# A nanobody against a BsuPI domain protein

The surface covered by this nanobody consisted of a short helix and the loop after it, flanked by neighbouring strands and loops. It belonged to an intracellular proteinase inhibitor BsuPI domain-containing protein from a Gemmatimonadota bacterium. Nothing was assayed: all structures and binding effects were computed.

Target: MAVLSLLGFLAACAAAANGANPHSAAREGLVPSLQVNTSGNTVHFTLQISNTGSTPVPLEFTSGQSFDFAVLQAGREVWRWSADQMFTQALRSETLAPGATRSYEATWSPPAGMRGELTASGVLAASNRRVEQRAIFRLP

Starting nanobody: QVQLVESGGGLVQPGGRLRLSCAASGFTFSSYMMQWYRQSPGTERELVAAISASGDYTDYGDSVKGRFTISRDNAKTTVYLEMNSLKPEDTATYYCSALRLIDEYWGRGTQVTVSS

Co-folded model of the target and the binder:
Amino acid sequence: MAVLSLLGFLAACAAAANGANPHSAAREGLVPSLQVNTSGNTVHFTLQISNTGSTPVPLEFTSGQSFDFAVLQAGREVWRWSADQMFTQALRSETLAPGATRSYEATWSPPAGMRGELTASGVLAASNRRVEQRAIFRLP
Amino acid sequence: QVQLVESGGGLVQPGGRLRLSCAASGFTFSSYMMQWYRQSPGTERELVAAISASGDYTDYGDSVKGRFTISRDNAKTTVYLEMNSLKPEDTATYYCSALRLIDEYWGRGTQVTVSS
């Protein structure tokens, strides 16, 4: 019985440490959100990356590109923000402090007559922390 | 697998002309910014020209602006470098590069030699 009660008790204490484990939460965590707002002839994209953990998160970039956005219709890419951009090849490091949020924005003017359900994609272009968030939206 | 294969290099006299090609495969070419770099022995690799994924925007190194032209053909998955008014200082290995997000690909290069 000593072996079973030792393992059982340590597992119960570890469950408080592992299941809702403060140590696991402390080592993490970027939370992405992607907002899509339509207004008139334009669509506005906002990708937010929040550090909800207690430690700084380093972000490593291999170029001047920090983010990208794309729009898909029926699985086909119909727009990409970076298609009309130019980036330097320069290594960069940034740090996202605990509790901080980084925001990236772009706008898109859809082709005339485009209607219906679309999927937006927002990407953080960090080589050590690639993050993609998708959102469904509709052109009325 | 990704491949970038440069061609069109060679020996040319000063004032001459060359056209480099870089054939791409193994990735969605139309989503990538394309670039030409060059490097001579004992020097750092330097940017020669860049073209956006759409093809609508270009940029050039100061030493080649006005003499070199980058273009792309997304249907043929190929990027080009037209080199006019070549100088001995343009002698280098020329490399094709593709860049998107964290993805960076390089060709093996093609030699351009400008001498009398």
């Amino acid at each position: 019985m000593a072996v079973l009660s030792l393992l059982g008790f340590l597992a119960a204490c570890a469950a408080a440490a592992n299941g809702a484990n403060p140590h696991s939460a402390a080592r993490e965590g970027l939370v992405p959100s992607l907002q899509v707002n339509t207004s008139g002839n334009t669509v506005h994209f906002t990708l937010q990356i929040s550090n909800t953990g207690s430690t700084p998160v380093p972000l490593e970039f291999t170029s001047g590109q920090s983010f990208d956005f794309a729009v898909l219709q029926a699985g086909r890419e119909v727009w990409r923000w970076s298609a009309d951009q130019m980036f330097t090849q320069a290594l960069r490091s940034e740090t996202l402090a605990p509790g901080a949020t980084r925001s990236y924005e772009a706008t898109w003017s859809p082709p005339a007559g485009m209607r219906g359900e679309l999927t937006a994609s927002g990407v953080l272009a960090a080589s050590n922390r690639r993050v993609e968030q998708r959102a469904i939206f509709r052109l009325p | 697998q990704v491949q970038l294969v440069e061609s069109g290099g060679g020996l040319v006299q000063p004032g001459g002309r060359l056209r480099l090609s870089c054939a791409a495969s193994g990735f969605t070419f139309s989503s990538y910014m394309m670039q030409w770099y060059r490097q001579s022995p004992g020097t750092e690799r330097e940017l020669v020209a860049a073209i956006s994924a759409s093809g609508d925007y270009t940029d050039y190194g100061d030493s080649v602006k006005g003499r070199f032209t980058i273009s792309r053909d997304n249907a043929k998955t190929t990027v080009y470098l037209e080199m006019n008014s070549l100088k001995p200082e343009d002698t280098a290995t020329y490399y094709c590069s593709a860049l998107r997000l964290i993805d960076e690909y390089w060709g093996r290069g093609t030699q351009v030699t400008v001498s009398s």

Numbering runs sequentially along each chain, without an antibody scheme. Initially, the binder's CDR2 loop met target Ala83 and Asp84, CDR1 reached Met86 and Gln89, and CDR3 stretched from Gln89 to Ser127. Each mutant carried binder substitutions and was compared with its parent, the best design so far.

## S31L and D56R

In this binder, S31L with D56R greatly boosted predicted binding. In CDR2, Asp56 had placed a negative charge beside target Asp84, whereas arginine formed a salt bridge with it. In CDR1, Ser31 had grazed target Glu77, and leucine also brushed Arg80. Replacing repulsion with attraction was the likelier cause, though untested alone. This mutant became the parent.

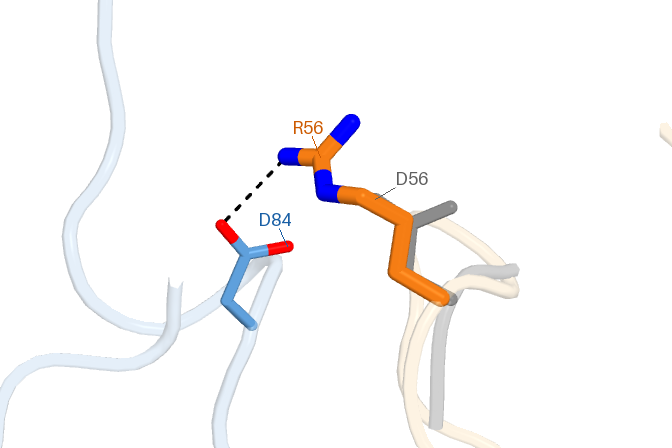
D56R beside target Asp84, with the old side chain gray, the new one orange and target residues blue. The close-ups each come from a single predicted structure, whose polar contacts are dashed; only those that persist from model to model count as bonds in the text.

## S52N and L99R

The S52N/L99R pair was a strongly affinity-reducing change in the model. In the parent, CDR2 Ser52 rested against target Asp84, and CDR3 Leu99 against Ser63 and Gln89. The mutant could not be placed reliably. Either larger side chain may have fitted poorly, and both were discarded.

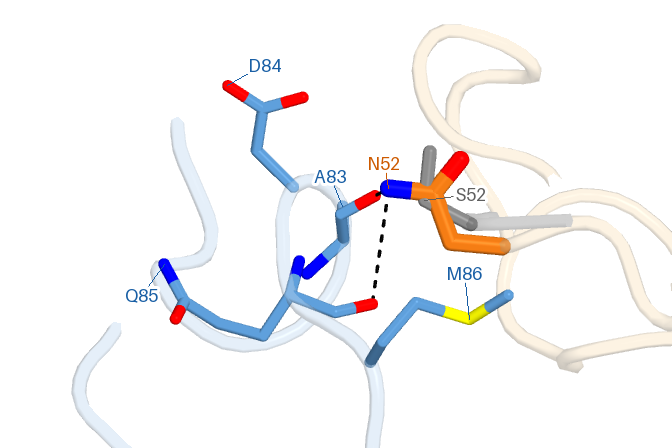
S52N with target Ala83, Asp84, Gln85 and Met86.

## L31V and L101S

Per the model, L31V with L101S probably impaired recognition severely. Valine lost binder Leu31's light contact with target Glu77 and Arg80. In CDR3, Ser101 kept leucine's backbone hydrogen bond to target Gln65. Both side chains shrank, but the contacts scarcely explained so large a loss. The parent stayed.

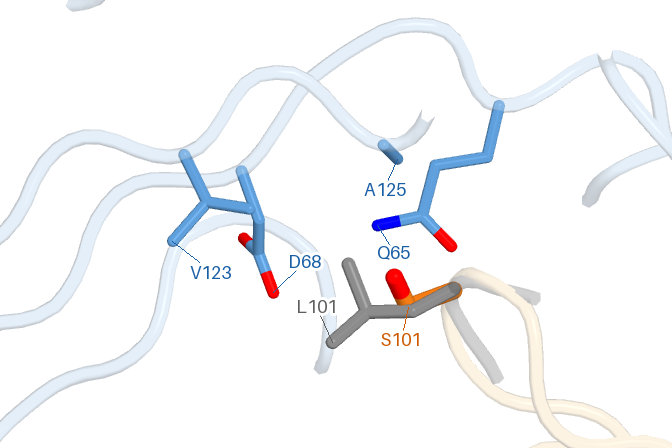
L101S with target Gln65, Asp68, Val123 and Ala125.

## M33W and Q35Y

The M33W/Q35Y mutant was predicted to bind far worse and was dropped. In CDR1, Met33 had nestled against target Met86 and Phe87, while Gln35 hydrogen-bonded to Gln89. No dependable complex emerged with the aromatic replacements, perhaps because rigid rings crowded a space suited to flexible chains.

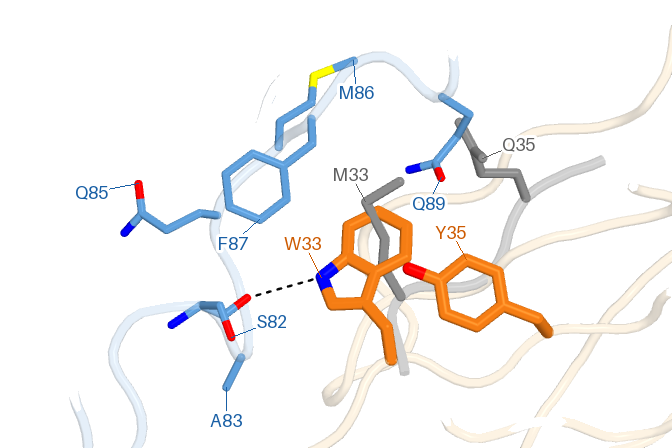
M33W and Q35Y near target Met86, Phe87 and Gln89.

## L99N and L101Q

Modelled with the target, L99N/L101Q seemed a weaker binder and was set aside. Binder Asn99 only skimmed target Ser63 and Gln89, where leucine had packed. Binder Gln101 kept the backbone bond to target Gln65 and added hydrogen bonds to Asp68 and Arg130. These may not have repaid the lost packing and the cost of stripping water from polar groups.

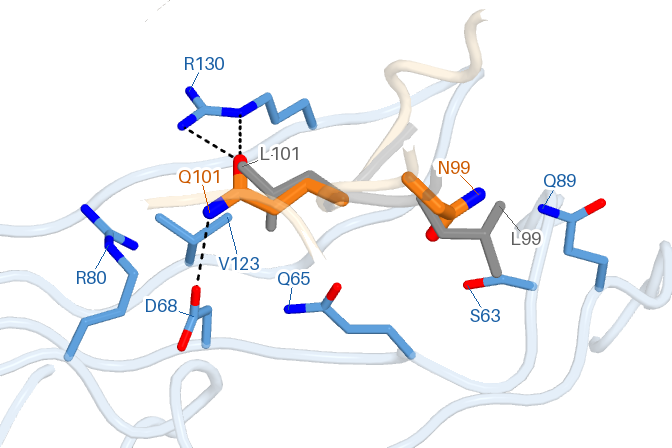
L99N and L101Q near target Ser63, Gln65, Asp68, Gln89 and Arg130.

## M33I and Y57K

For M33I with Y57K, the computed result was a large loss, so the parent remained. Binder Ile33 still touched target Met86 and Phe87. In CDR2, Lys57 retained tyrosine's contact with target Met86 but lost that with Asp84. Although binder Gln35 gained a hydrogen bond to target Phe87's backbone, isoleucine's branching or the missing ring may have spoiled the fit.

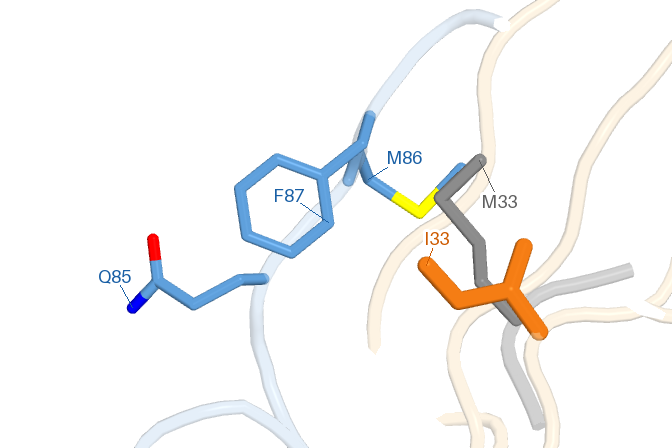
M33I with target Gln85, Met86 and Phe87.

## S52T and L101F

In this binder, S52T with L101F reduced predicted binding. Binder Thr52 extended serine's contact with target Asp84 to Gln85 and Met86, while binder Tyr57 lost Met86. Binder Phe101 kept its backbone bond and added packing against target Asp68, Val123 and Ala125. The broader contacts did not explain the decline, and the mutant was not kept.

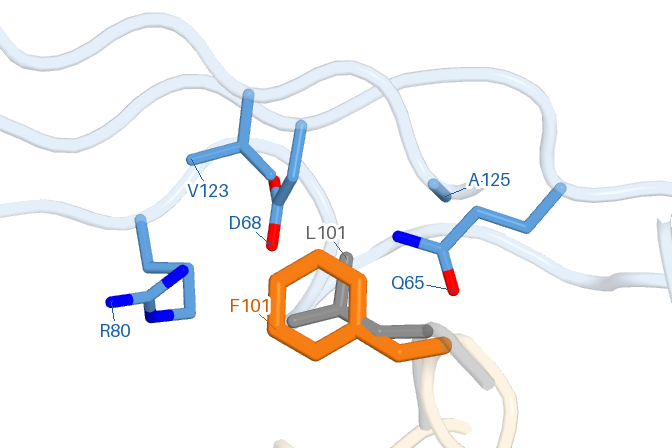
L101F with target Gln65, Asp68, Arg80, Val123 and Ala125.

## S52T and E104D

Pairing S52T with E104D was an affinity-enhancing change in the model. Binder Thr52 again reached target Asp84, Gln85 and Met86, and binder Tyr57 again lost Met86. In CDR3, the shorter Asp104 hydrogen-bonded to target Gln89, which glutamate had merely touched, and Ile102 gained a backbone bond to target Thr62.

Threonine's presence in both mutants suggested that L101F had caused the previous loss, though its own benefit remained unproven. This mutant became the parent.

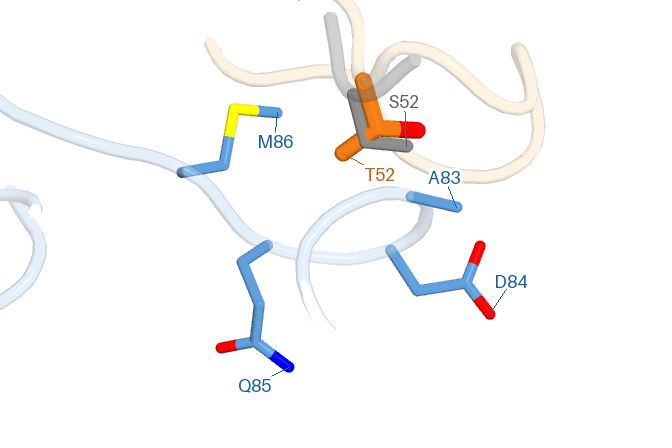
S52T with target Ala83, Asp84, Gln85 and Met86.

## T58M and I102F

Per the model, T58M with I102F probably impaired recognition, and neither was retained. CDR2 position 58 only grazed target Met86 with either side chain. Binder Phe102 widened isoleucine's contact with target Ser127 to Ala125, Ala126 and Arg130, but lost the backbone bond to Thr62. The ring may have displaced the loop.

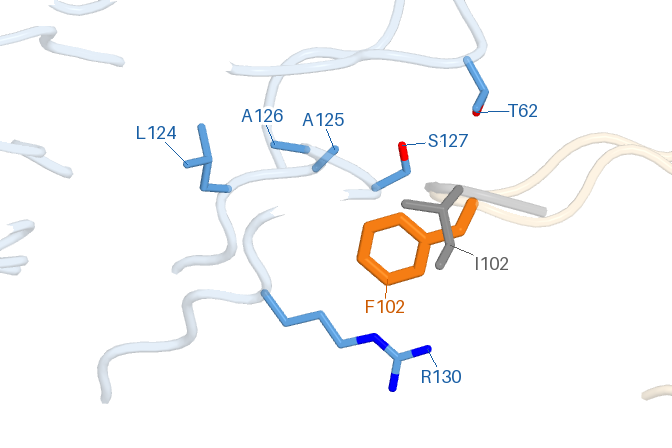
I102F near target Thr62, Ala125, Ala126, Ser127 and Arg130.

## M33I and Y57R

The M33I/Y57R mutant was expected to bind far worse and was discarded. Binder Ile33 kept target Phe87 but lost Met86. Binder Arg57 exchanged tyrosine's packing against target Asp84 for a hydrogen bond to its backbone and contact with Met86. Binder Ile102 also lost its bond to target Thr62. Both M33I mutants had replaced Tyr57 with a cation, leaving the causes entangled.

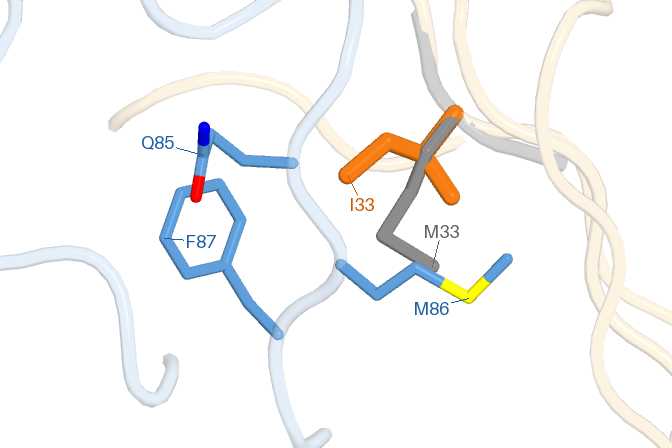
M33I beside target Gln85, Met86 and Phe87.

## R56E and S97V

When modelled, R56E/S97V seemed a much weaker binder, had no credible pose and was dropped. Glutamate put a negative charge where binder Arg56 had paired with target Asp84. Valine removed the hydroxyl through which CDR3 Ser97 had bonded to target Gln89. Either could have been costly.

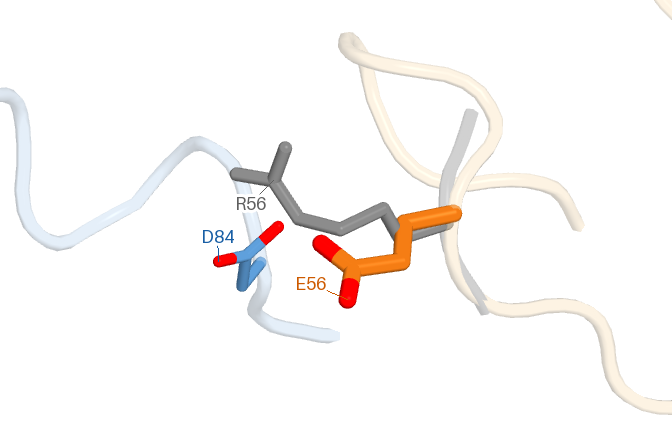
R56E, laid onto the parent's pose, with target Asp84.

## R100Y and I102V

For R100Y with I102V, the computed result was a gain over the parent. In CDR3, Arg100 had held a positive charge near target Arg80. Tyrosine instead packed against Arg80 and hydrogen-bonded to it and to Asp68, plausibly turning repulsion into a good fit.

Binder Val102 kept the backbone bond to target Thr62 and contact with Ser127, and added Ala125, while binder Leu101 gained contact with target Val123. Both substitutions were carried forward, their contributions unseparated.

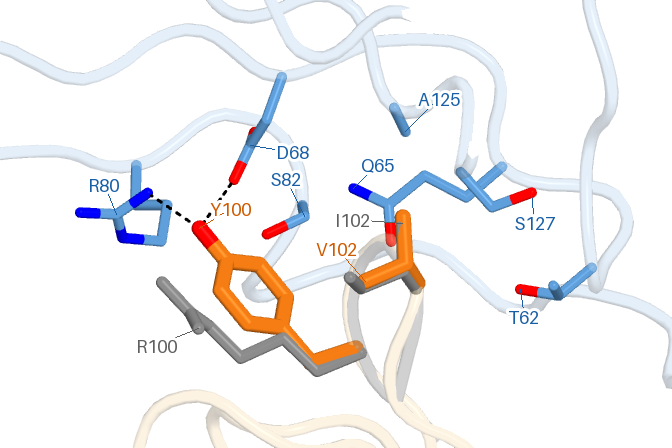
R100Y and I102V near target Thr62, Asp68, Arg80, Ala125 and Ser127.

## L31A and R56Y

In this binder, L31A with R56Y reduced predicted binding. Binder Leu31 had by now settled against target Arg80, which alanine no longer reached steadily. Binder Tyr56 only brushed target Asp84, giving up the salt bridge. Both losses plausibly contributed, and the parent stayed.

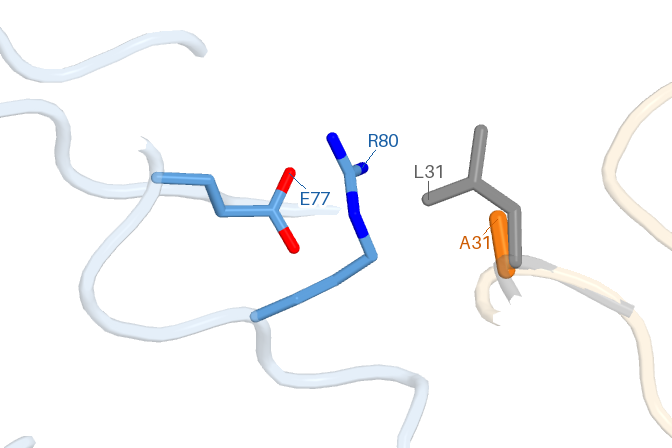
L31A with target Glu77 and Arg80.

## S54G and D104L

The S54G/D104L pair was an affinity-neutral change in the model, leaving the parent in place. In CDR2, Gly54 kept the backbone-to-backbone bond with target Ala83 but lost serine's other contacts with Ala83 and Asp84. Binder Leu104 packed against target Gln89 instead of hydrogen-bonding. These side-chain bonds seemed dispensable, unless the two effects cancelled.

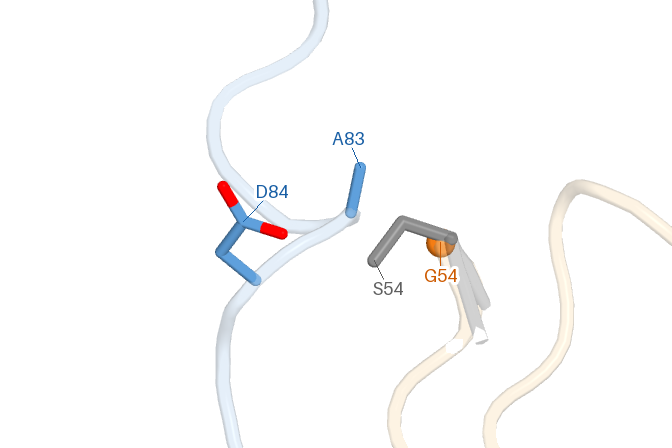
S54G with target Ala83 and Asp84.

## Y100N and L101K

Per the model, Y100N with L101K probably impaired recognition severely, and the mutant was dropped. No trustworthy pose emerged. Asparagine probably could not bridge target Asp68 and Arg80 as binder Tyr100 had, and lysine introduced charge where binder Leu101 had met nonpolar target Val123 and Ala125.

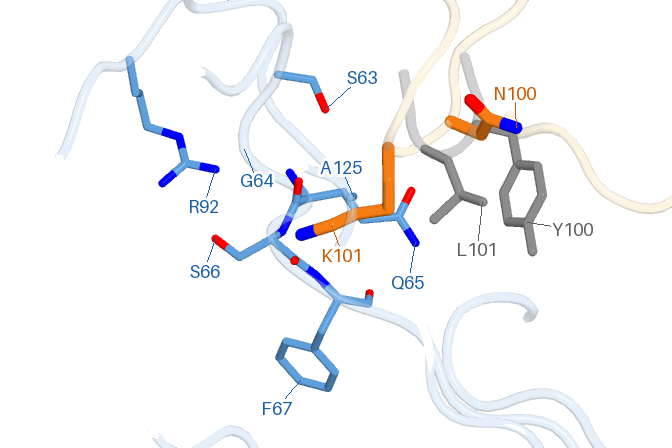
Y100N and L101K, laid onto the parent's pose, near target Ser63, Gln65 and Ala125.

## The resulting design

The best design carried S31L, S52T, D56R, R100Y, I102V and E104D. It was predicted to bind far better than the starting nanobody, with a confidently modelled interface.

Final nanobody: QVQLVESGGGLVQPGGRLRLSCAASGFTFSLYMMQWYRQSPGTERELVAAITASGRYTDYGDSVKGRFTISRDNAKTTVYLEMNSLKPEDTATYYCSALYLVDDYWGRGTQVTVSS

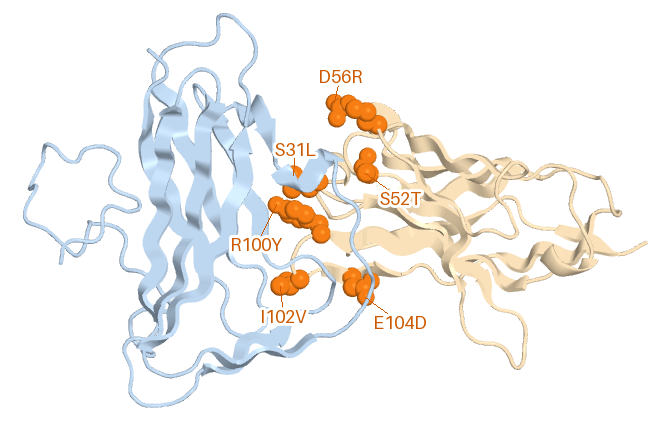
The final complex, with the target pale blue, the binder pale orange and side chains differing from the start as orange spheres.

## What this target wanted

With the caveat that substitutions always came in pairs, the predictions favored complementing the target's charges: binder Arg56 opposite target Asp84, and binder Tyr100 across target Asp68 and Arg80, with binder Leu31 alongside.

Around target Met86 and Phe87, they favored the binder's flexible Met33 and small Thr52, with aromatic Tyr57 against neighbouring target Asp84. Target Gln89 was served by polar binder Gln35, Ser97 and Asp104, although leucine seemed tolerable at 104. CDR3 did best with aliphatic Leu99, Leu101 and Val102. Backbone bonds linked binder positions 53 and 54 to target Ala83, 101 to Gln65, and 102 to Thr62.

The predictions argued against like charges facing target Asp84 or Arg80. In the binder, they disfavored aromatic bulk at 33, 35, 101 or 102, polar replacements at 99 or 101, shrinking Leu31, and pairing Ile33 with a cation at 57. Extra contacts alone did not reliably improve predicted binding.